The target was large ribosomal subunit protein uL11 from a Candidatus Aenigmatarchaeota archaeon, possibly a single domain of it.

Target sequence: MPKLSFKFLVDAGKATPGPPIGTSLGPLKVNIAKIVEEINNRTKELEGMKVPVVVKVDTETKEFEVEIGTPPVSALIKRELGIEKGSGQAGEIRVGDLTMEQVKAIAKKKFGSDAEPYLKQVIGTARSMGVTVGQGPLTEEEKRKIQQAAKPGEKEEEKAGE

Starting minibinder sequence: SEEEEIFEELDEIQELANDLEFDEEDLEEVNAIILAMLKHRKTFKKYYEELKKDVKKLAKAGNKKEFLEVLKKYAEEIEKEDQ

Predicted structure:
């Protein structure tokens, strides 16, 4: 069967017929508007996250199937903690903390299981984005440092007397 | 048919790429490369076995940067041969 599968990362509920979906599917002469509508209808519950979507197209009949994947682990962590991006200075300051219960919940959602290998993947992803596990909520000092990292050029000049 | 085989072969390459967690920009580039190979599909057919062998090793190693570079190289060679 002459089917091709294309994967996209879409803002859930906000897919558009423009790039990258329109540029990838346009040469196949499929109904891009209908595909985008289906994506948005099926991802509406996931609004606020980027969601992997696989579009399978039959190049002969122009029929399509949309498969909604689970968000990446990093997106699930961001949603769980209410952060928009990870640390730009990983290892210097943390941007959040996950409890082990949260790690297990993310693993079950992403992989369907909280077995140890999947927990390690969630923990590894958290560490790479500056999120700790099991170290407790951010302190006020840590929150202040995160704000200072957002504007690093001014804080040293104001407070550095020594 | 031969054409169905070519689409299956292209989709196999795409599926290897889908297992690598490319960011949004790199996915656009992978998709564009697959479309370029589809456009030149008879020439792609000549390169498929070598291309598959090369990228399968990189996919198993999780080396998405070199995976993408190899795809670009084959796409350029395929396009040049059709000119």
């Amino acid at each position: 069967m002459p089917k091709l599968s294309f994967k996209f990362l879409v803002d859930a509920g906000k897919a558009t017929p423009g790039p990258p979906i329109g540029t990838s599917l346009g040469p196949l002469k499929v109904n891009i508007a209908k595909i985008v509508e289906e994506i948005n209808n099926r991802t509406k519950e996931l609004e606020g996250m980027k969601v992997p979507v696989v579009v399978k197209v039959d190049t002969e009949t122009k029929e399509f199937e949309v498969e909604i994947g689970t968000p990446p682990v990093s997106a699930l962590i961001k949603r769980e903690l209410g952060i928009e991006k990870g640390s730009g200075q990983a290892g210097e300051i943390r941007v959040g903390d996950l409890t082990m219960e949260q790690v297990k919940a993310i693993a079950k959602k992403k992989f369907g299981s909280d077995a140890e290998p999947y927990l390690k993947q969630v923990i590894g992803t958290a560490r790479s984005m500056g999120v700790t596990v099991g170290q407790g909520p951010l302190t006020e000092e840590e929150k202040r440092k995160i704000q200072q990292a957002a504007k690093p050029g001014e804080k040293e000049e104001e407070k550095a007397g020594e | 048919s031969e054409e169905e085989e070519i689409f299956e072969e292209l989709d196999e390459i795409q599926e290897l790429a889908n297992d690598l967690e490319f960011d949004e920009e790199d996915l656009e580039e992978v998709n564009a490369i697959i479309l370029a190979m589809l456009k030149h599909r008879k020439t792609f057919k000549k390169y498929y076995e070598e291309l598959k062998k090369d990228v399968k090793k990189l996919a198993k190693a999780g080396n998405k940067k070199e995976f993408l570079e190899v795809l670009k190289k084959y796409a350029e060679e395929i396009e040049k041969e059709d000119q």

All structures were modelled, and all effects on binding were predicted from those models rather than measured.

The first candidate carried Q14A in helix 1, where the glutamine grazed target S5, F6 and K7. It was predicted to bind far better and became the running best. The alanine only brushed S5, binder D11 and E15 gained salt bridges to target K56, and binder E4 left target M1. Removing a long, poorly engaged side chain may have let the helix settle closer.

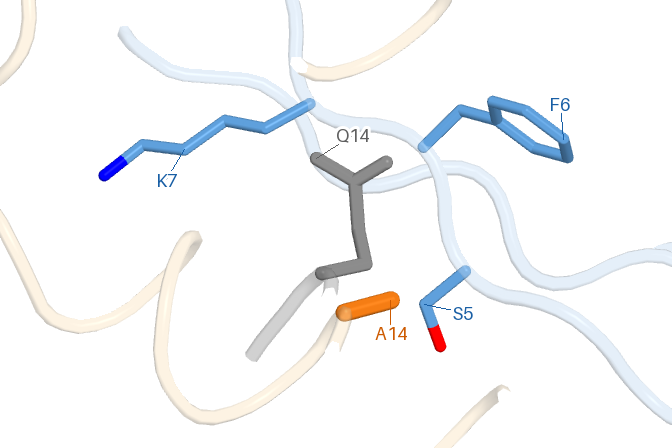
Q14A beside target S5, F6 and K7, with the old side chain gray, the new one orange and target residues blue. Each close-up shows one of several predicted models, with close polar atoms joined by dashes; a bond that most other predictions lack is treated as absent in the text.

Next came L10I, E21A and L38M. Both leucines lay against target L4, and the loop residue E21 paired with target K110. Predicted binding was essentially unchanged, and the substitutions were dropped. I10 and M38 still met L4, with M38 also reaching target L28, so other aliphatic shapes seemed acceptable there. The salt bridges from binder positions 21 and 11 disappeared at no evident net cost.

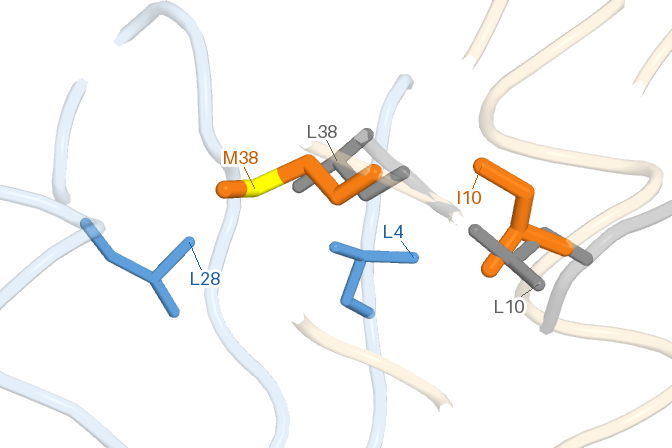
L38M and L10I with target L4 and L28.

A32M lengthened a helix 2 residue that had no steady contact with the target. The computed effect was neutral, and the alanine stayed. The methionine found no lasting partner either, which probably explained the indifference.

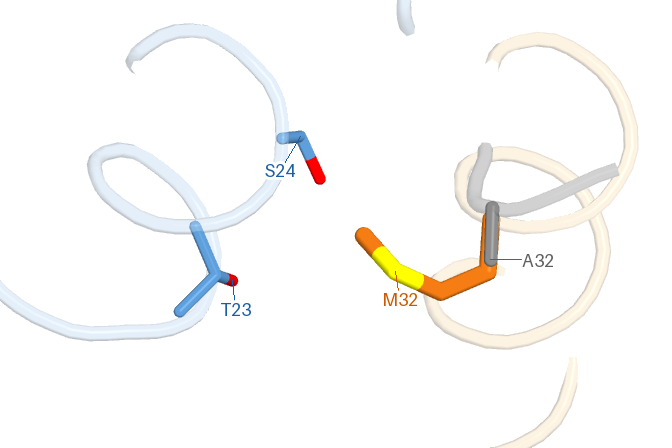
A32M near target T23 and S24.

D11S, L27I and L38I were then combined. Binder D11 had touched target L4, hydrogen-bonded to the side chain and backbone of S5, and paired with K56; L27 had rested on target K7, F8 and L9, and L38 on L4. The set was predicted to weaken binding greatly and was rejected. The binder adopted another pose, with S11 at target N31, I32 and A33, I27 at P19, and I38 at A33 and E37. Losing the aspartate's hold on the target strand was a plausible cause, though not an isolated one.

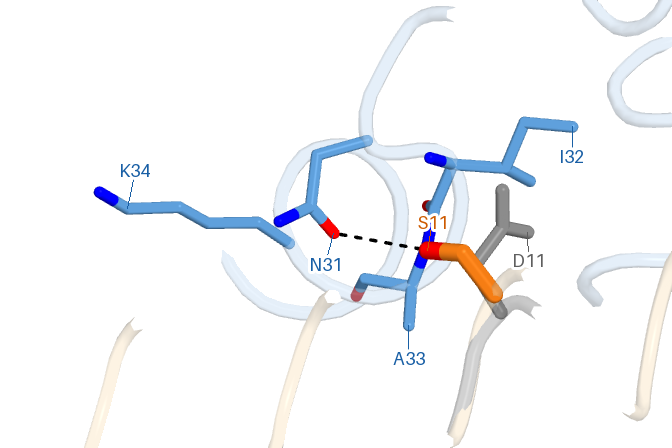
D11S with target N31, I32, A33 and K34.

K39F replaced a helix 2 lysine that lacked a stable target partner. The modelled interaction was about as strong as before, so the running best stood. The ring also made no persistent contact, apparently lying too far away to be buried.

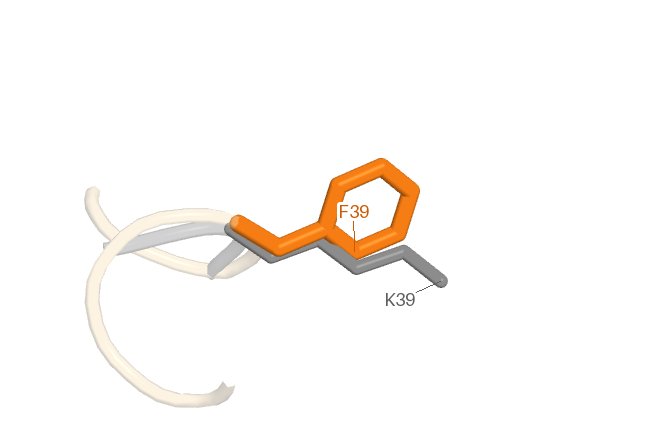
K39F, with no target residue close enough to be drawn.

In helix 1, F7K replaced a ring that sat against target P2, L4 and T59. This was predicted to improve binding and was carried forward. The lysine hydrogen-bonded to T59 and formed a salt bridge with target E60, while binder E4 and E8 came onto P2, although D11 lost its pairing with target K56. Either the polar contacts or the removal of the ring could have helped.

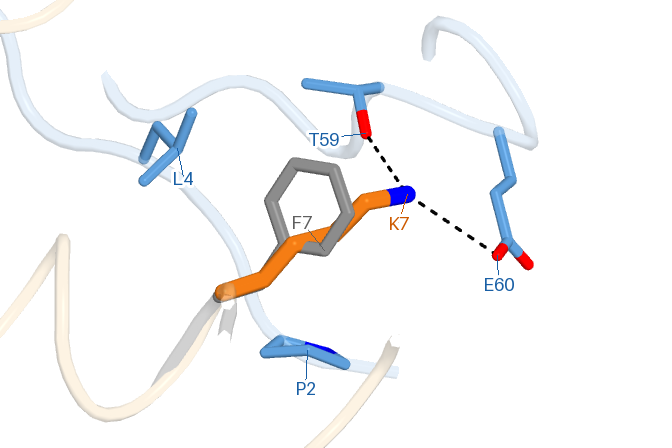
F7K among target P2, L4, T59 and E60.

The following candidate joined D11Y, E24W and L38M. Binder D11 had held target L4 and S5, E24 had touched target L9 and paired with K50, and L38 had met L4. It was computed to be highly unfavorable and was discarded. No reliable placement emerged, so new contacts could not be read. Because L38M had been tolerated earlier, suspicion fell on the aromatics that replaced two engaged carboxylates.

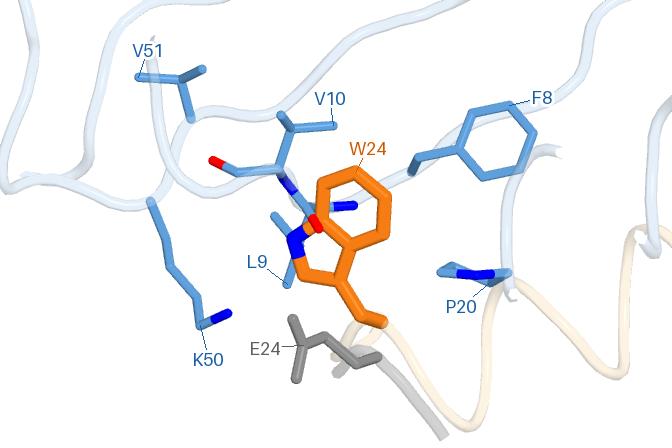
E24W with target F8, L9, V10, P20, K50 and V51.

E3Y altered a helix 1 glutamate with no consistent target contact. The modelled interaction got weaker, and E3 was retained. The tyrosine also stayed clear of the target, and the distant binder E24 lost its packing against target K50. The contacts offered no clear explanation.

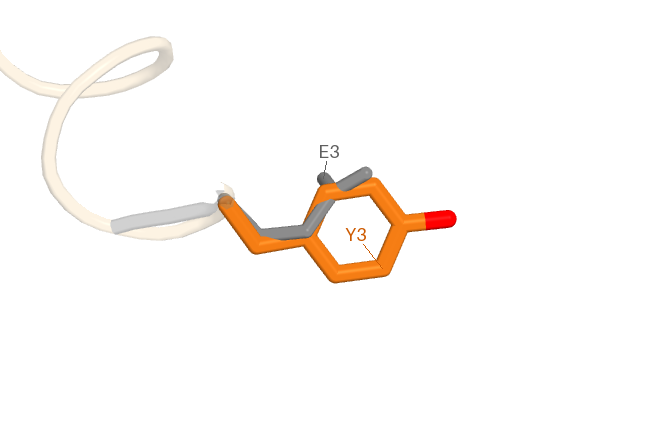
E3Y, with no target residue within drawing range.

E28F placed a ring where a helix 2 glutamate had leaned on target P20. Binding was predicted to stay about level, and the running best was unchanged. The phenylalanine covered P20 and added target T23, suggesting that this patch accepted a hydrophobic group without much rewarding it.

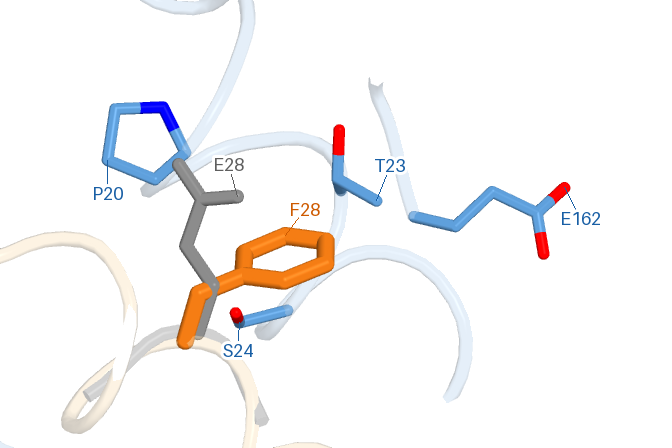
E28F near target P20, T23, S24 and E162.

N31S shortened a helix 2 asparagine that lay against target F6 and hydrogen-bonded to the backbone of target K7. This lone substitution was predicted to impair binding severely and was not kept. The pose changed, leaving the serine bonded to the backbone of target K50 and touching P52. Serine was probably too short to reproduce the amide's grip on the strand.

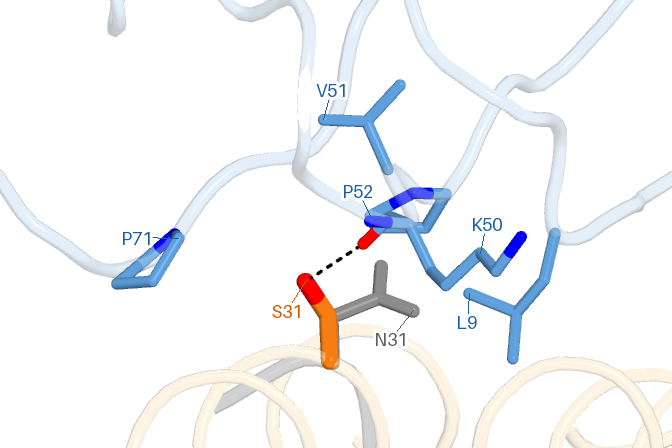
N31S with target L9, K50, V51, P52 and P71.

E24A, E28Y and N31D came together, replacing side chains that engaged, respectively, target L9 and K50, P20, and F6 and the K7 backbone. The candidate was predicted to bind far worse and was set aside. Its position on the target was too uncertain to interpret. Alanine could not form the salt bridge, and aspartate lacks asparagine's hydrogen-bond donor, but their shares of the loss could not be separated.

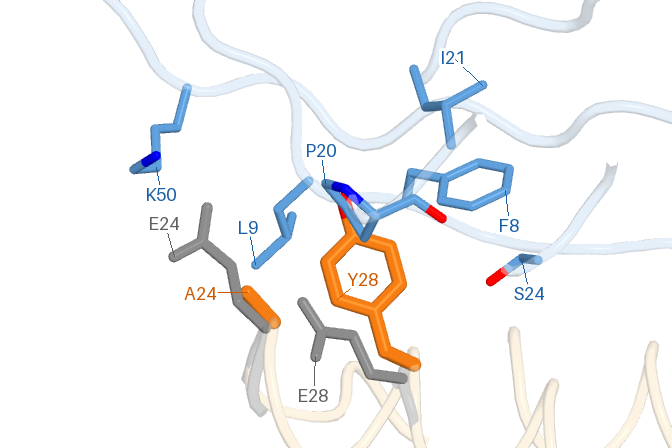
E28Y and E24A with target F8, L9, P20, I21, S24 and K50.

Another candidate combined K7D, N18K and L20Y. Binder K7 had engaged target T59 and E60, N18 had touched target K7 and hydrogen-bonded to it through its own backbone, and L20 had skimmed the same lysine. The combination was computed to be unfavorable and was abandoned. D7 kept the T59 bond but lost E60. K18 kept its backbone bond, touched target V54 and paired with E67, yet approached the like-charged K56. The poorer charge matches may have outweighed these gains and new hydrogen bonds from the Y20 backbone to target K7 and from binder R41 to T59.

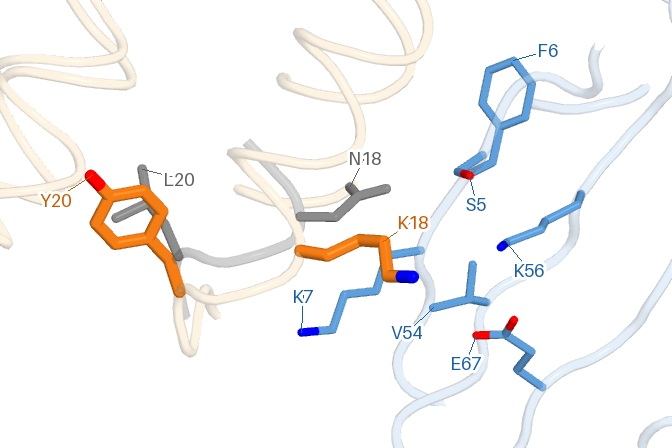
N18K and L20Y with target S5, F6, K7, V54, K56 and E67.

K7V, E28F and L35V were then applied. Binder K7 had bonded to target T59 and E60, E28 had touched P20, and L35 had spanned F6, S24, P27 and L28. Together they were predicted to strengthen binding, giving a new running best. V7 nestled against target M1 and P2, F28 covered P20 and T23, V35 retained F6 and P27, and binder I34 gained target L4. Since E28F alone had been neutral, the compact valines may have allowed a closer fit, although neither was tested alone.

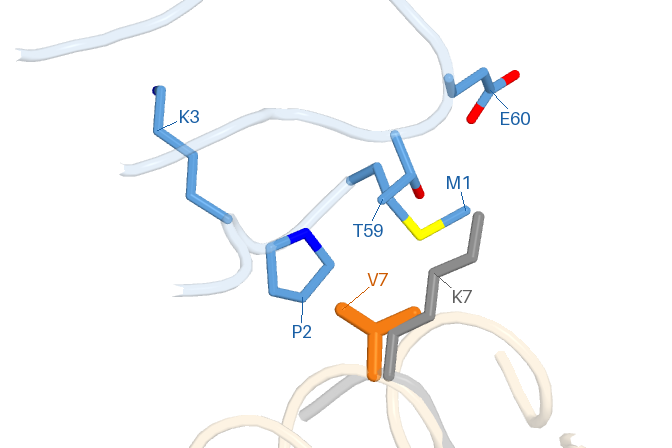
K7V with target M1, P2, K3, T59 and E60.

V7I slightly enlarged the valine that met target M1 and P2. The prediction showed no real change in binding, and valine remained. Isoleucine kept only the P2 contact, suggesting that either branched side chain would serve.

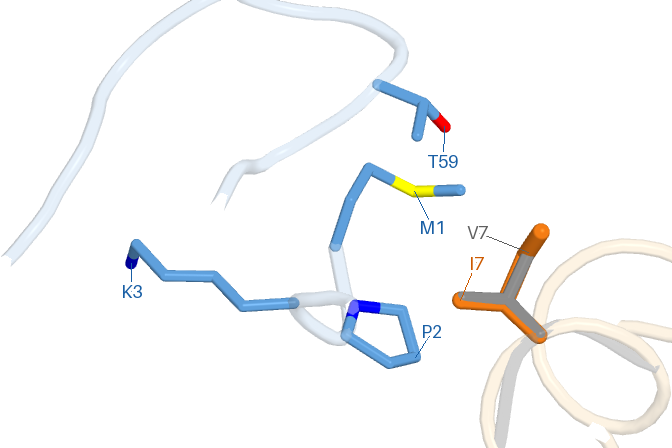
V7I beside target M1, P2, K3 and T59.

E4R reversed the charge of a helix 1 residue lying against target M1 and P2. It was computed to be neither favorable nor unfavorable and was not adopted. Arginine made the same contacts, which probably depended on the side chain's aliphatic stem more than its charge.

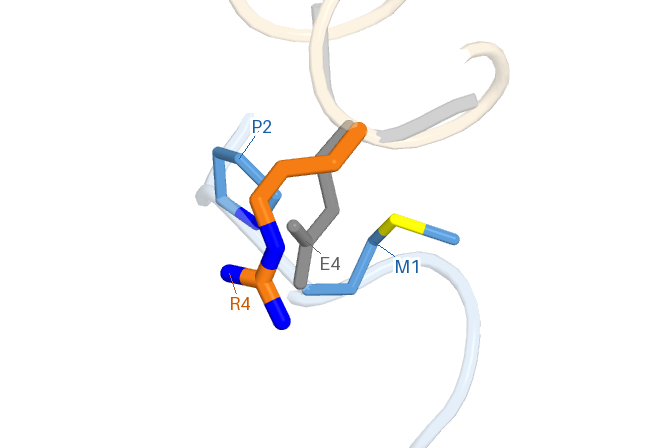
E4R beside target M1 and P2.

V7F restored the original ring in place of the valine touching target M1 and P2. The modelled interaction became much weaker, so V7 was kept. The ring returned to target P2, L4 and T59, but binder E8 lost P2 and I34 lost L4. Read alongside F7K, this suggested that an aromatic here hindered its neighbors' approach.

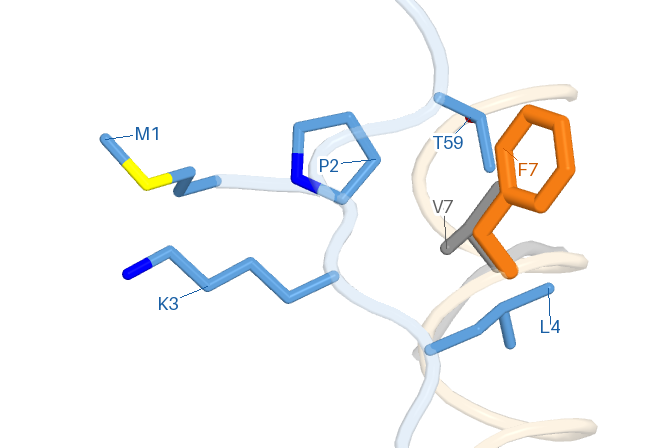
V7F among target M1, P2, K3, L4 and T59.

L27V shortened the helix 2 leucine resting on target K7, F8 and L9. It was predicted to weaken binding, and the leucine stayed. Valine merely grazed K7 and F8, apparently lacking the reach to fill this site.

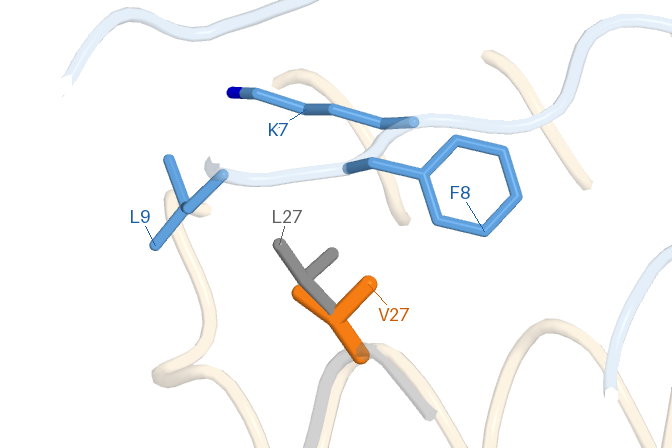
L27V with target K7, F8 and L9.

The best design overall came from the K7V, E28F and L35V candidate and differed from the start by F7V, Q14A, E28F and L35V. It had a confidently modelled interface and was predicted to bind far better than the starting design.

Final sequence: SEEEEIVEELDEIAELANDLEFDEEDLFEVNAIIVAMLKHRKTFKKYYEELKKDVKKLAKAGNKKEFLEVLKKYAEEIEKEDQ

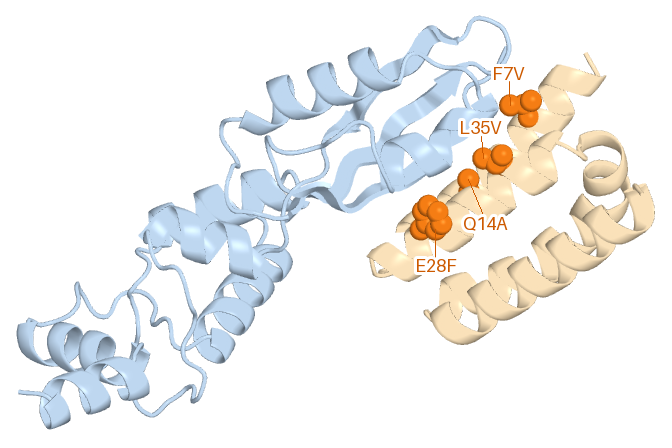
The final complex, with the target pale blue, the binder pale orange and side chains that differ from the start as orange spheres.

The predictions favored a binder fitted closely along the target's strand from L4 to L9. Its clearest needs were asparagine at binder position 31, bonded to the target K7 backbone, and leucine at 27, long enough to cover target K7 to L9. Binder D11, facing target S5, and E24, facing target K50, also appeared worth keeping, although they were changed only in combinations. Aliphatic side chains at binder positions 10, 34, 35 and 38 covered target L4, F6 and P27. Alanine was favored at binder position 14, and valine or isoleucine at 7, beside target P2, while 4 and 28 were permissive. The predictions argued against an aromatic ring at 7, shorter side chains at 27 or 31 and, without a clear reason, tyrosine at 3, and they gave no reward for hydrophobic bulk at 32 or 39.